What stands out at this site is a lone helix glutamate, the only charged side chain that the starting antibody touches, set among leucines, isoleucines, alanines and small loop residues. The target is UPF0125 protein SOFFGTOCOR_0301 from Enterobacterales, and the binder is an antibody Fv. The structures here are models, and every verdict on binding is also computed, read from how a structure predictor scored the interface; nothing was measured.

Target sequence: MLYMFNIKIAYAIPEKQFLLTINTAEGSTVKEAIIASGILLLRNEINLNINKVGIYNRLAKLTDILQDGDRVEIYRKLLFTPKDFFLKNLKKIKTMK

Starting Fv (VH, then VL): VH: EVQLVESGPSLVKPSQTLSLTCSVTGDSITSSYLNWIRKFPGNKLEFMGYIYGSGIFYYKPSLKSRISITRDTSKNQYFLQLNSVTAEDTATYYCARLPDTISINSELTVYWGQGTSVTVSS VL: DIQMTQTTSSLSASLGDGITISCRASQDIKNLLNWYQQKPDGTVKLLIYYASKLSSGVPSRFSGSGSGTDYSLTISNLEQEDIATYFCQQYVLLLWTFGGGTKLEIK

Predicted complex (target, then binder):
Amino acid sequence: MLYMFNIKIAYAIPEKQFLLTINTAEGSTVKEAIIASGILLLRNEINLNINKVGIYNRLAKLTDILQDGDRVEIYRKLLFTPKDFFLKNLKKIKTMK
Amino acid sequence: EVQLVESGPSLVKPSQTLSLTCSVTGDSITSSYLNWIRKFPGNKLEFMGYIYGSGIFYYKPSLKSRISITRDTSKNQYFLQLNSVTAEDTATYYCARLPDTISINSELTVYWGQGTSVTVSS
Amino acid sequence: DIQMTQTTSSLSASLGDGITISCRASQDIKNLLNWYQQKPDGTVKLLIYYASKLSSGVPSRFSGSGSGTDYSLTISNLEQEDIATYFCQQYVLLLWTFGGGTKLEIK
């Protein structure tokens, strides 16, 4: 009997939040789960070479192996002009753990 | 040239398990999507589910209790099992392959097999 | 579950005509829509992806349009080889659903 993991994929922007559920076998990676969720086709501003990812508010690597019940988080990238970045206080950047 | 060929029995008795194979030639299956679709007598198409990557899968909720989609990368094959079949599972079964890289800025390629007809009858 | 509706189940047209097949989604699908041709021999071919982009090798007389919930396939200058059933299919989150299909016959 194969173990089936239930994995959540989360992505939030100021006006909307996405929470998707996928099933996976043991041994699947963070990257595979994000790709399989279809979120990259739905939100084409996401670039996994730029957007950081995490599990439970901790930074993770795309190659990390998932465990059942993991919530993978895609952090939005900094979309600031230099002025906006300077004005927004570095605390927002630090909350992307 | 990528080609997909479905194979398996053409007749299955009610309550038994339908087992089909999708054989892929012309490319490796290590990092692609494989979808199973069936066409009922009336030409209605139903997506059954997919398998991707190392074993990520989705099963249509109405089939979830009866379906299994698996693969063997050394044989370059995908498999469909559908348990406890009835006459309502009579259909032509297709496999269809997507590339692992899908974006709105690149061409989407989808390769379908020719289909294999399955009748569920005593 | 995103439902796809093709209200026209069959069409009959003459060689050289143009036709349009409509497809409606139950919710916004963000142009994540394919059009397929299934020939009488069972062969399935992708014609249009992302609502309006022509697949390689498909004649330019095929075109797709629409957005949101309403989409169309247009075939101009119909040829005998266009005898087929045409399906729309959405792929939001890579979870496929199909329209009921439109069978095209050419007189």

H: marks the heavy chain, L: the light chain, and residues without a prefix belong to the target. Numbering runs straight along each chain. The glutamate is E32. Around it, H:Y33 and H:Y50 hydrogen-bonded through their side chains to the backbones of I35 and A36, H:Y52 lay over E32, I35 and A36, and H:I56 and H:F57 reached the neighboring strand. The light chain mostly covered L41, L42, L20 and G38. Each step below was compared with the reference, meaning the best design up to that point.

Step 1 was H:S54->L/H:I104->V/L:L32->F. H:S54, in CDR-H2, hydrogen-bonded to S28 and E32; H:I104, in CDR-H3, packed against N44; L:L32, in CDR-L1, packed against L41. The triple swap ranked far worse, so the reference stayed put. The model couldn't place the variant with confidence, leaving no new contacts to read. Losing a polar partner for E32 may have hurt, but three swaps at once can't be separated.

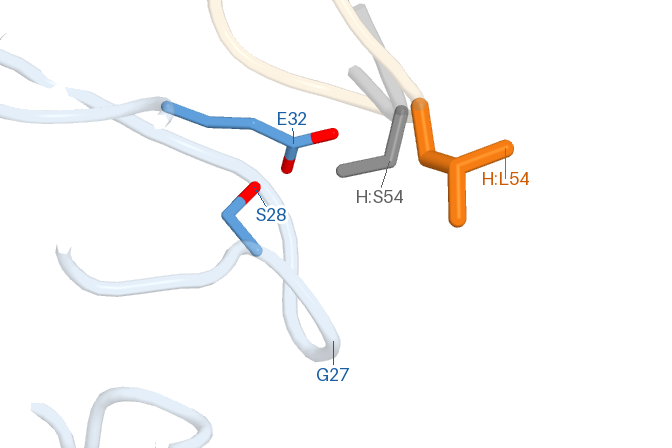
Close-up of H:S54->L, with the old side chain in gray, the new one in orange and target residues G27, S28 and E32 in blue. The close-ups each come from a single predicted structure, whose polar contacts are dashed; the description keeps to bonds found in a majority of the models.

Step 2 took one of those positions alone, L:L32->T. The leucine's job was greasy contact with L41. Predicted affinity decreased sharply and the reference was kept. Again the pose was too uncertain to give contacts. A likely reason is that threonine is smaller and more polar, so it offers leucine a poorer partner.

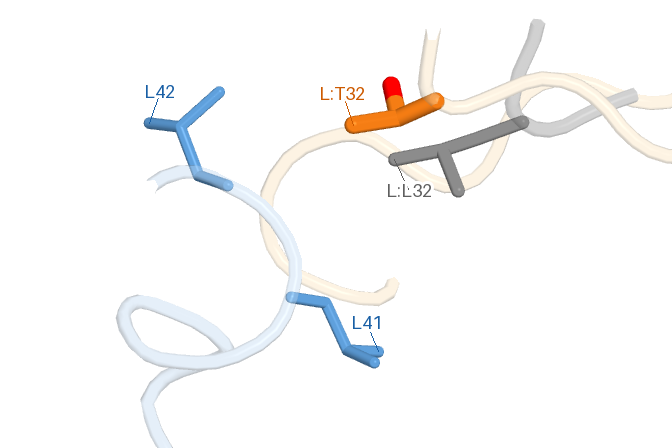
Close-up of L:L32->T beside target residues L41 and L42.

Step 3 was H:I56->V, in CDR-H2. The isoleucine packed against T24, S28, E32 and A36, bridging strand, loop and helix. The variant came out behind in the prediction, by a plain margin, and wasn't carried forward. No reliable pose came with it. Valine is one carbon shorter, so it probably filled this spot less well.

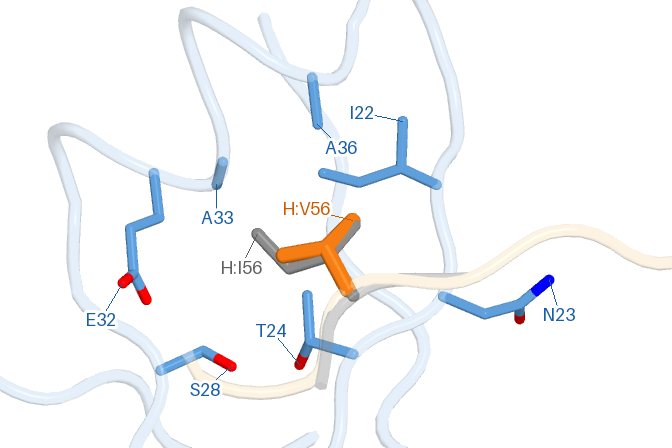
Close-up of H:I56->V with target residues I22, N23, T24, S28, E32, A33 and A36.

Step 4 was H:S54->L/H:I104->L/L:Y91->R. The serine held its hydrogen bonds to S28 and E32, the isoleucine sat on N44, and L:Y91, in CDR-L3, packed on L41. This combination ranked far worse, and the reference was unchanged. With no trustworthy placement, the contacts can't say which swap did the damage. Arginine does put a positive charge where a ring had faced a leucine, which is one plausible contributor.

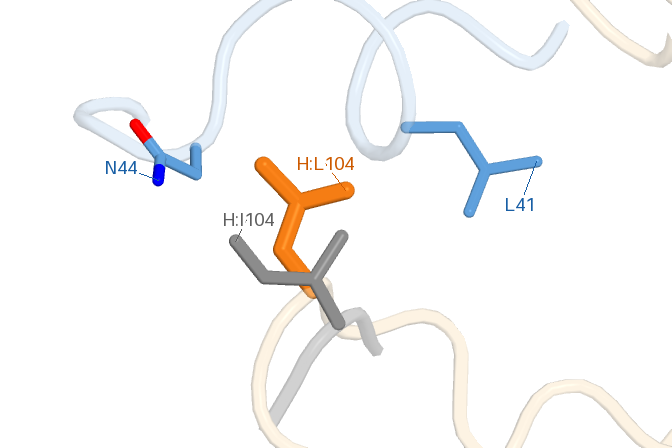
Close-up of H:I104->L with target residues L41 and N44.

Step 5 was H:Y33->F, in CDR-H1, which removes only a hydroxyl. That hydroxyl had made the side-chain hydrogen bond to the backbone of I35. Predicted affinity increased by a large margin, and H:F33 became part of the new reference. The phenylalanine packed on I35 and A36 instead. Elsewhere, H:F57 gained T24, H:I104 gained L41, and L:L94 exchanged G38 for A36. The probable reason is that a purely greasy ring suits this greasy stretch of helix better than one carrying a polar group.

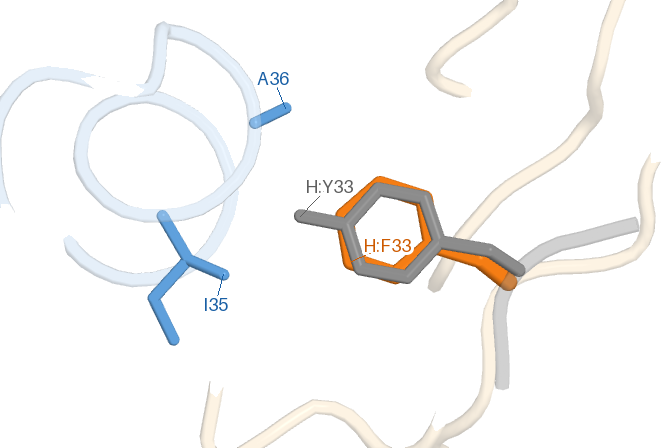
Close-up of H:Y33->F against target residues I35 and A36.

Step 6 was H:Y52->R, in CDR-H2. The tyrosine packed over E32, I35 and A36. On paper, a positive charge near E32 sounds attractive. Even so, the swap ranked far worse, and the reference from step 5 stood. The variant had no dependable pose. The inference is that the broad aromatic ring over I35 and A36 was worth more than a possible charge pairing.

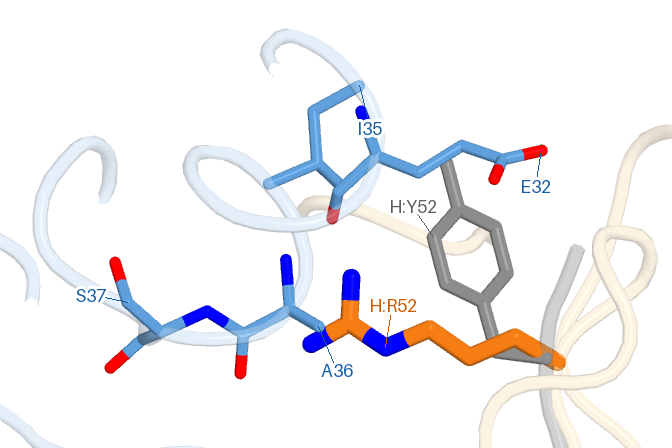
Close-up of H:Y52->R laid onto the earlier design's pose, with target residues E32, I35, A36 and S37.

Step 7 was H:Y52->S, at the same position and with the same contacts at stake. It came out far behind in the prediction, and the reference didn't change. Once more the model gave no clear placement. Serine is small and polar, so the loss of the ring is the likely cause, and that reading fits the arginine variant too.

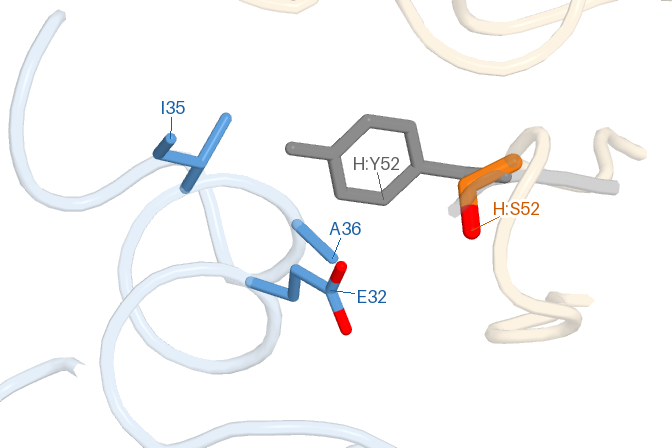
Close-up of H:Y52->S with target residues E32, I35 and A36.

Step 8 was L:L32->R, replacing the leucine that packed on L41. Predicted affinity dropped a long way, so leucine remained. This time there was a pose to read: the arginine side chain hydrogen-bonded to the backbone of L41. H:Y50 also bonded to the backbone of A36 and L:L93 reached L42, while H:I56 lost I22 and H:F57 lost T24. The new hydrogen bonds evidently didn't compensate, perhaps because a charged side chain is a poor match for the leucine surface.

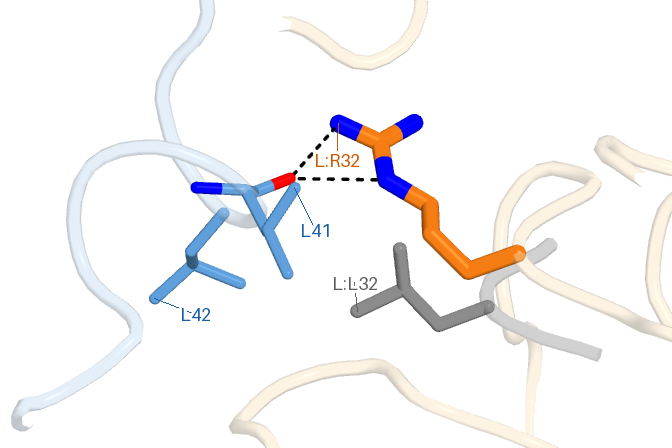
Close-up of L:L32->R with target residues L41 and L42.

Step 9 was H:I56->M. In the reference the isoleucine now touched I22, T24, S28, E32 and A36. The methionine version ranked worse and was dropped. It kept I22, T24 and E32 and picked up A33, but lost S28 and A36. Nearby, the backbone pairing of H:G55 with A25 and the contact of H:F57 with T24 also went. Methionine is longer and unbranched, so it probably fits this spot less neatly than isoleucine.

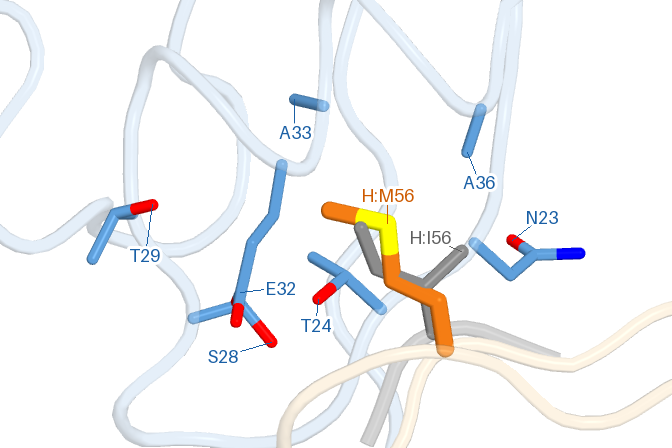
Close-up of H:I56->M with target residues N23, T24, S28, T29, E32, A33 and A36.

Step 10 was H:F57->Q, at the strand side of CDR-H2. The phenylalanine packed on M4 and T24, while its backbone paired with that of N23. The glutamine variant came out behind in the prediction, and the reference held. Only faint contact with M4 and N23 remained. The H:G55 pairing with A25 and the H:I56 contact with I22 disappeared as well. A polar side chain in place of an aromatic one likely gave up greasy contact here.

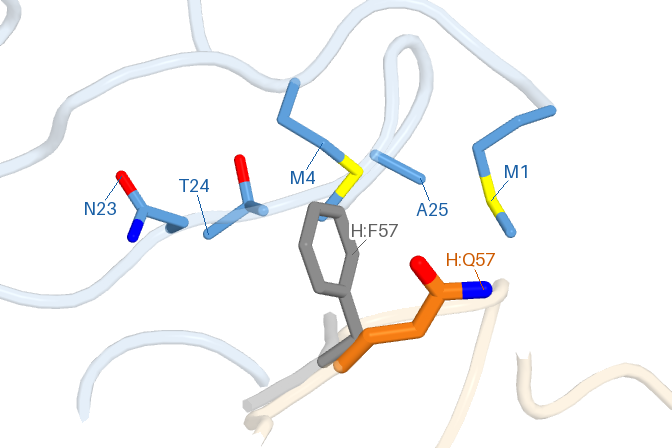
Close-up of H:F57->Q with target residues M1, M4, N23, T24 and A25.

Step 11 was L:L94->F, in CDR-L3, where the leucine packed on A36 and L41. This one ranked better, and L:F94 joined the reference. The phenylalanine kept both contacts and added G38. Its larger, still greasy surface is the likely reason.

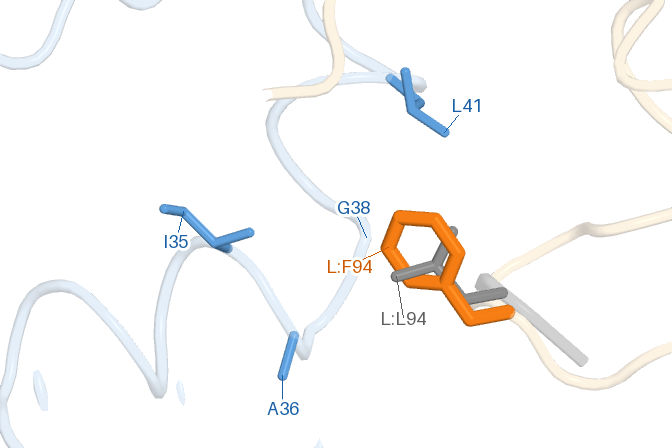
Close-up of L:L94->F with target residues I35, A36, G38 and L41.

Step 12 was H:P99->N/L:S52->N/L:L95->K, in CDR-H3, CDR-L2 and CDR-L3. None of the three old residues had a steady contact with the target. Predicted affinity increased, and all three swaps were carried forward together. The new residues made no steady contact either, so the interface doesn't explain the gain, and none of them can be credited individually.

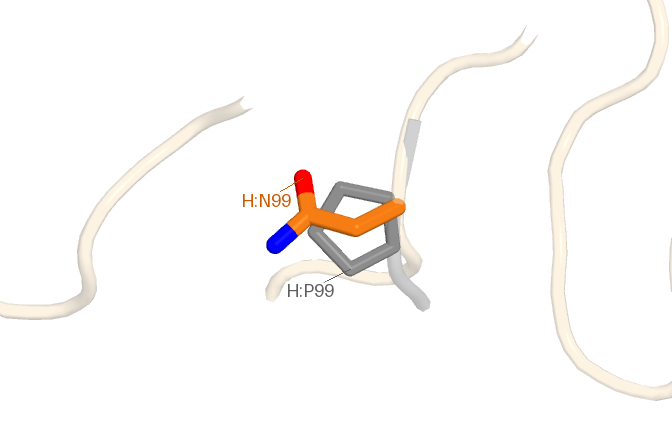
Close-up of H:P99->N, with no target residue close enough to be drawn.

Step 13 was H:Y52->R/L:L32->M/L:L93->K. The tyrosine covered E32, I35 and A36, L:L32 sat on L41, and L:L93 packed on L20, G38 and L42. The set ranked far worse against the step 12 reference, which stayed. No confident structure came out of it. Losing the H:Y52 ring fits the earlier results at that position, though the other two swaps may have added to the harm.

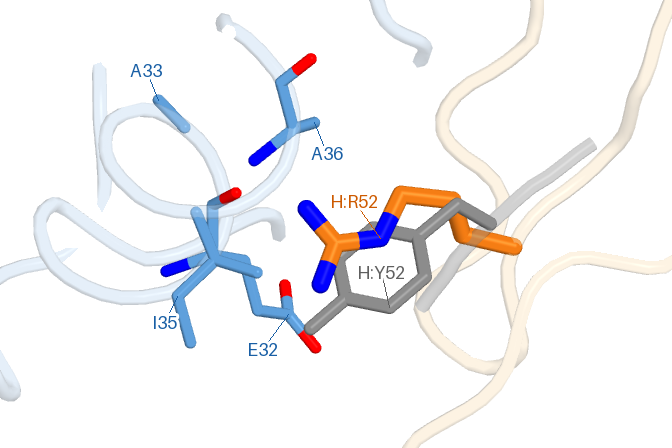
Close-up of H:Y52->R laid onto the earlier design's pose, with target residues E32, A33, I35 and A36.

Step 14 was H:S54->N alone. The serine hydrogen-bonded to E32 through both its side chain and its backbone. The result was roughly a tie, so serine was retained. Asparagine kept a hydrogen bond to E32 and packed against it, but the backbone bond was gone and H:F33 lost its contact with I35. Both side chains are polar and uncharged, which probably explains why they scored alike.

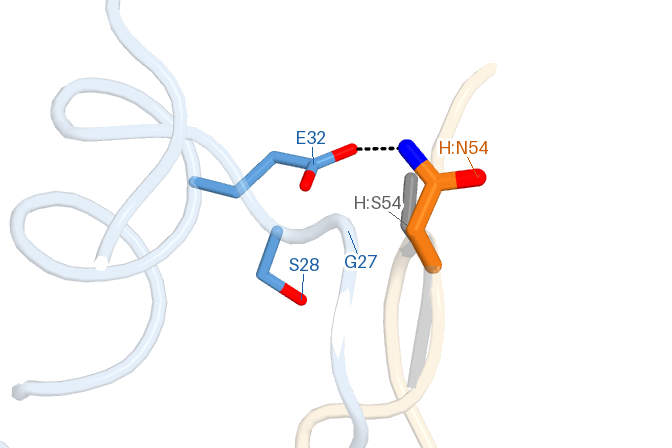
Close-up of H:S54->N with target residues G27, S28 and E32.

Step 15 was H:I56->D/H:I104->Y/L:L93->F. The first isoleucine packed on I22, T24, S28, E32, A33 and A36 and gave a backbone hydrogen bond to T24; H:I104 touched L41 and N44; L:L93 covered L20, G38 and L42. Together the swaps came out far behind in the prediction, and the reference was untouched. The pose was unreliable. An aspartate close to E32 would set two negative charges near each other, a plausible part of the problem, but the step doesn't isolate it.

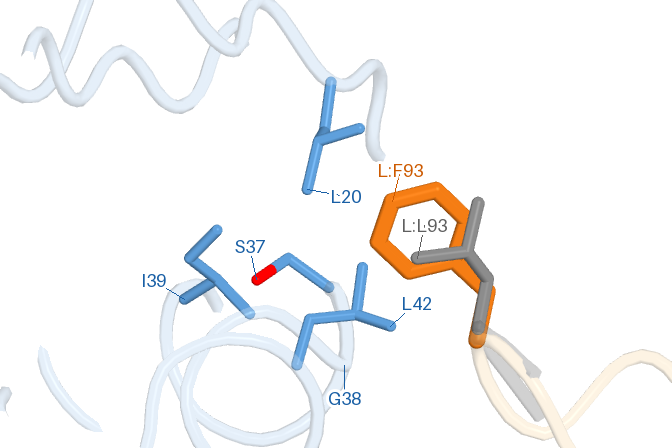
Close-up of L:L93->F laid onto the earlier design's pose, with target residues L20, S37, G38, I39 and L42.

Step 16 was H:F33->L/H:G53->Q/H:S54->D. The phenylalanine packed on I35 and A36, the glycine only grazed E32, and the serine hydrogen-bonded to E32. Predicted affinity decreased heavily, and nothing was carried over. There was no solid pose to inspect. Negative charge at H:54 facing E32 is a reasonable suspect, with the other two swaps still in play.

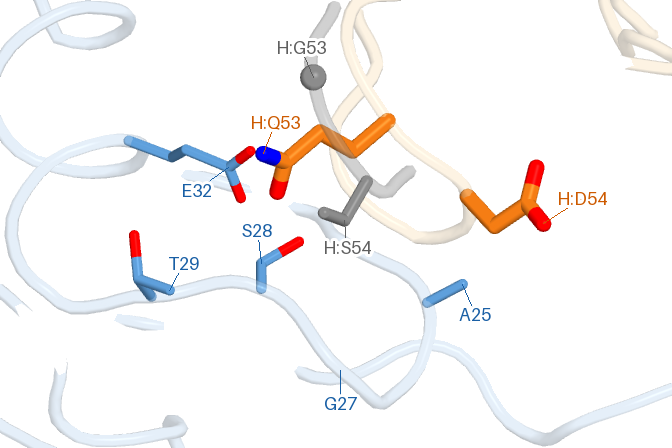
Close-up of H:S54->D and H:G53->Q laid onto the earlier design's pose, with target residues A25, G27, S28, T29 and E32.

Step 17 was L:K30->R/L:L32->P/L:F94->W. The lysine lightly touched L42, L:L32 packed on L41, and L:F94 covered A36, G38 and L41. The triple ranked worse, leaving the reference as it was. L:R30 ended up near the target's R43, L:P32 made only slight contact with L41, and L:W94 hydrogen-bonded to the backbone of I35 while keeping A36 and L41 but losing G38. H:I102 gained contacts with L48 and N49, yet H:G55 and H:I56 lost their backbone bonds to T24, and H:I56 lost A33. Two positive charges close together may have contributed, but the blame can't be divided.

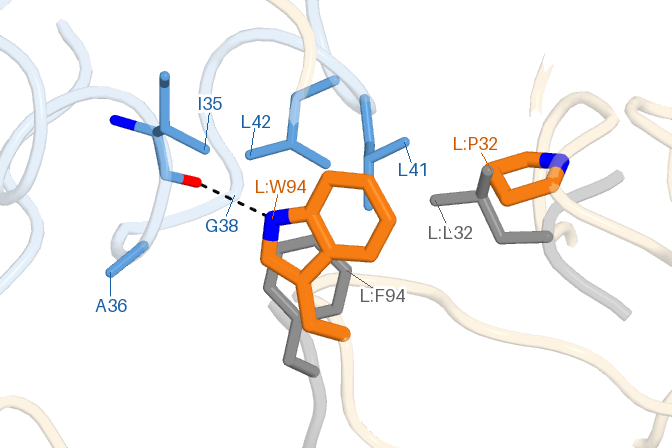
Close-up of L:F94->W and L:L32->P with target residues I35, A36, G38, L41 and L42.

The overall best was therefore the step 12 design, carrying H:Y33->F, L:L94->F, H:P99->N, L:S52->N and L:L95->K. It ranked far better than the starting Fv.

Final Fv (VH, then VL): VH: EVQLVESGPSLVKPSQTLSLTCSVTGDSITSSFLNWIRKFPGNKLEFMGYIYGSGIFYYKPSLKSRISITRDTSKNQYFLQLNSVTAEDTATYYCARLNDTISINSELTVYWGQGTSVTVSS VL: DIQMTQTTSSLSASLGDGITISCRASQDIKNLLNWYQQKPDGTVKLLIYYANKLSSGVPSRFSGSGSGTDYSLTISNLEQEDIATYFCQQYVLFKWTFGGGTKLEIK

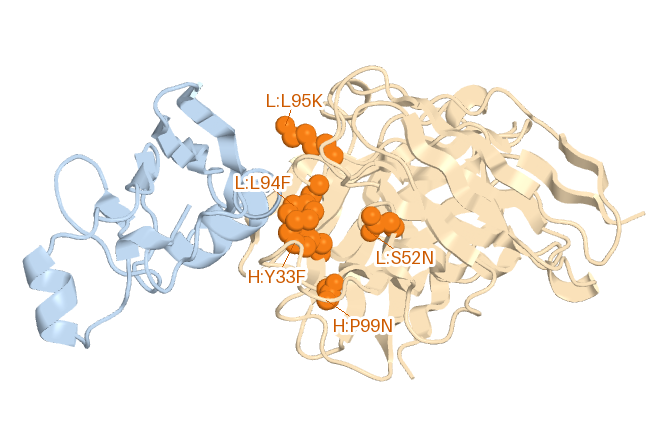
The whole final complex, with the target in pale blue, the binder in pale orange and the side chains that differ from the start as orange spheres.

As for what this target wants, the predictions favor a greasy, well-filled interface with one polar spot. Over I35 and A36, they favor phenylalanine at H:33 and an aromatic ring at H:52, where neither serine nor arginine could stand in for tyrosine. At H:56, isoleucine beat both valine and methionine, so size and shape both seem to matter. At H:57, phenylalanine beat glutamine beside M4 and the strand.

On the light chain, leucine at L:32 is favored against L41; threonine and arginine each did far worse alone, while phenylalanine, methionine and proline appeared only in losing combinations. Phenylalanine at L:94 improved on leucine, and tryptophan there was never tested alone. L:Y91, L:L93 and H:I104 also line the leucine-rich side, but their swaps always came in groups, so keeping them is the cautious choice rather than a proven need.

E32 calls for a small, polar, uncharged partner at H:54, where serine and asparagine came out about even. Leucine and aspartate there appeared only in losing sets, so avoiding them is sensible but not settled. The clearest things to avoid are polar or charged side chains where the binder meets the greasy helix, even when they offer a new hydrogen bond. The gain from the three swaps away from the interface is best treated as a package with no known cause.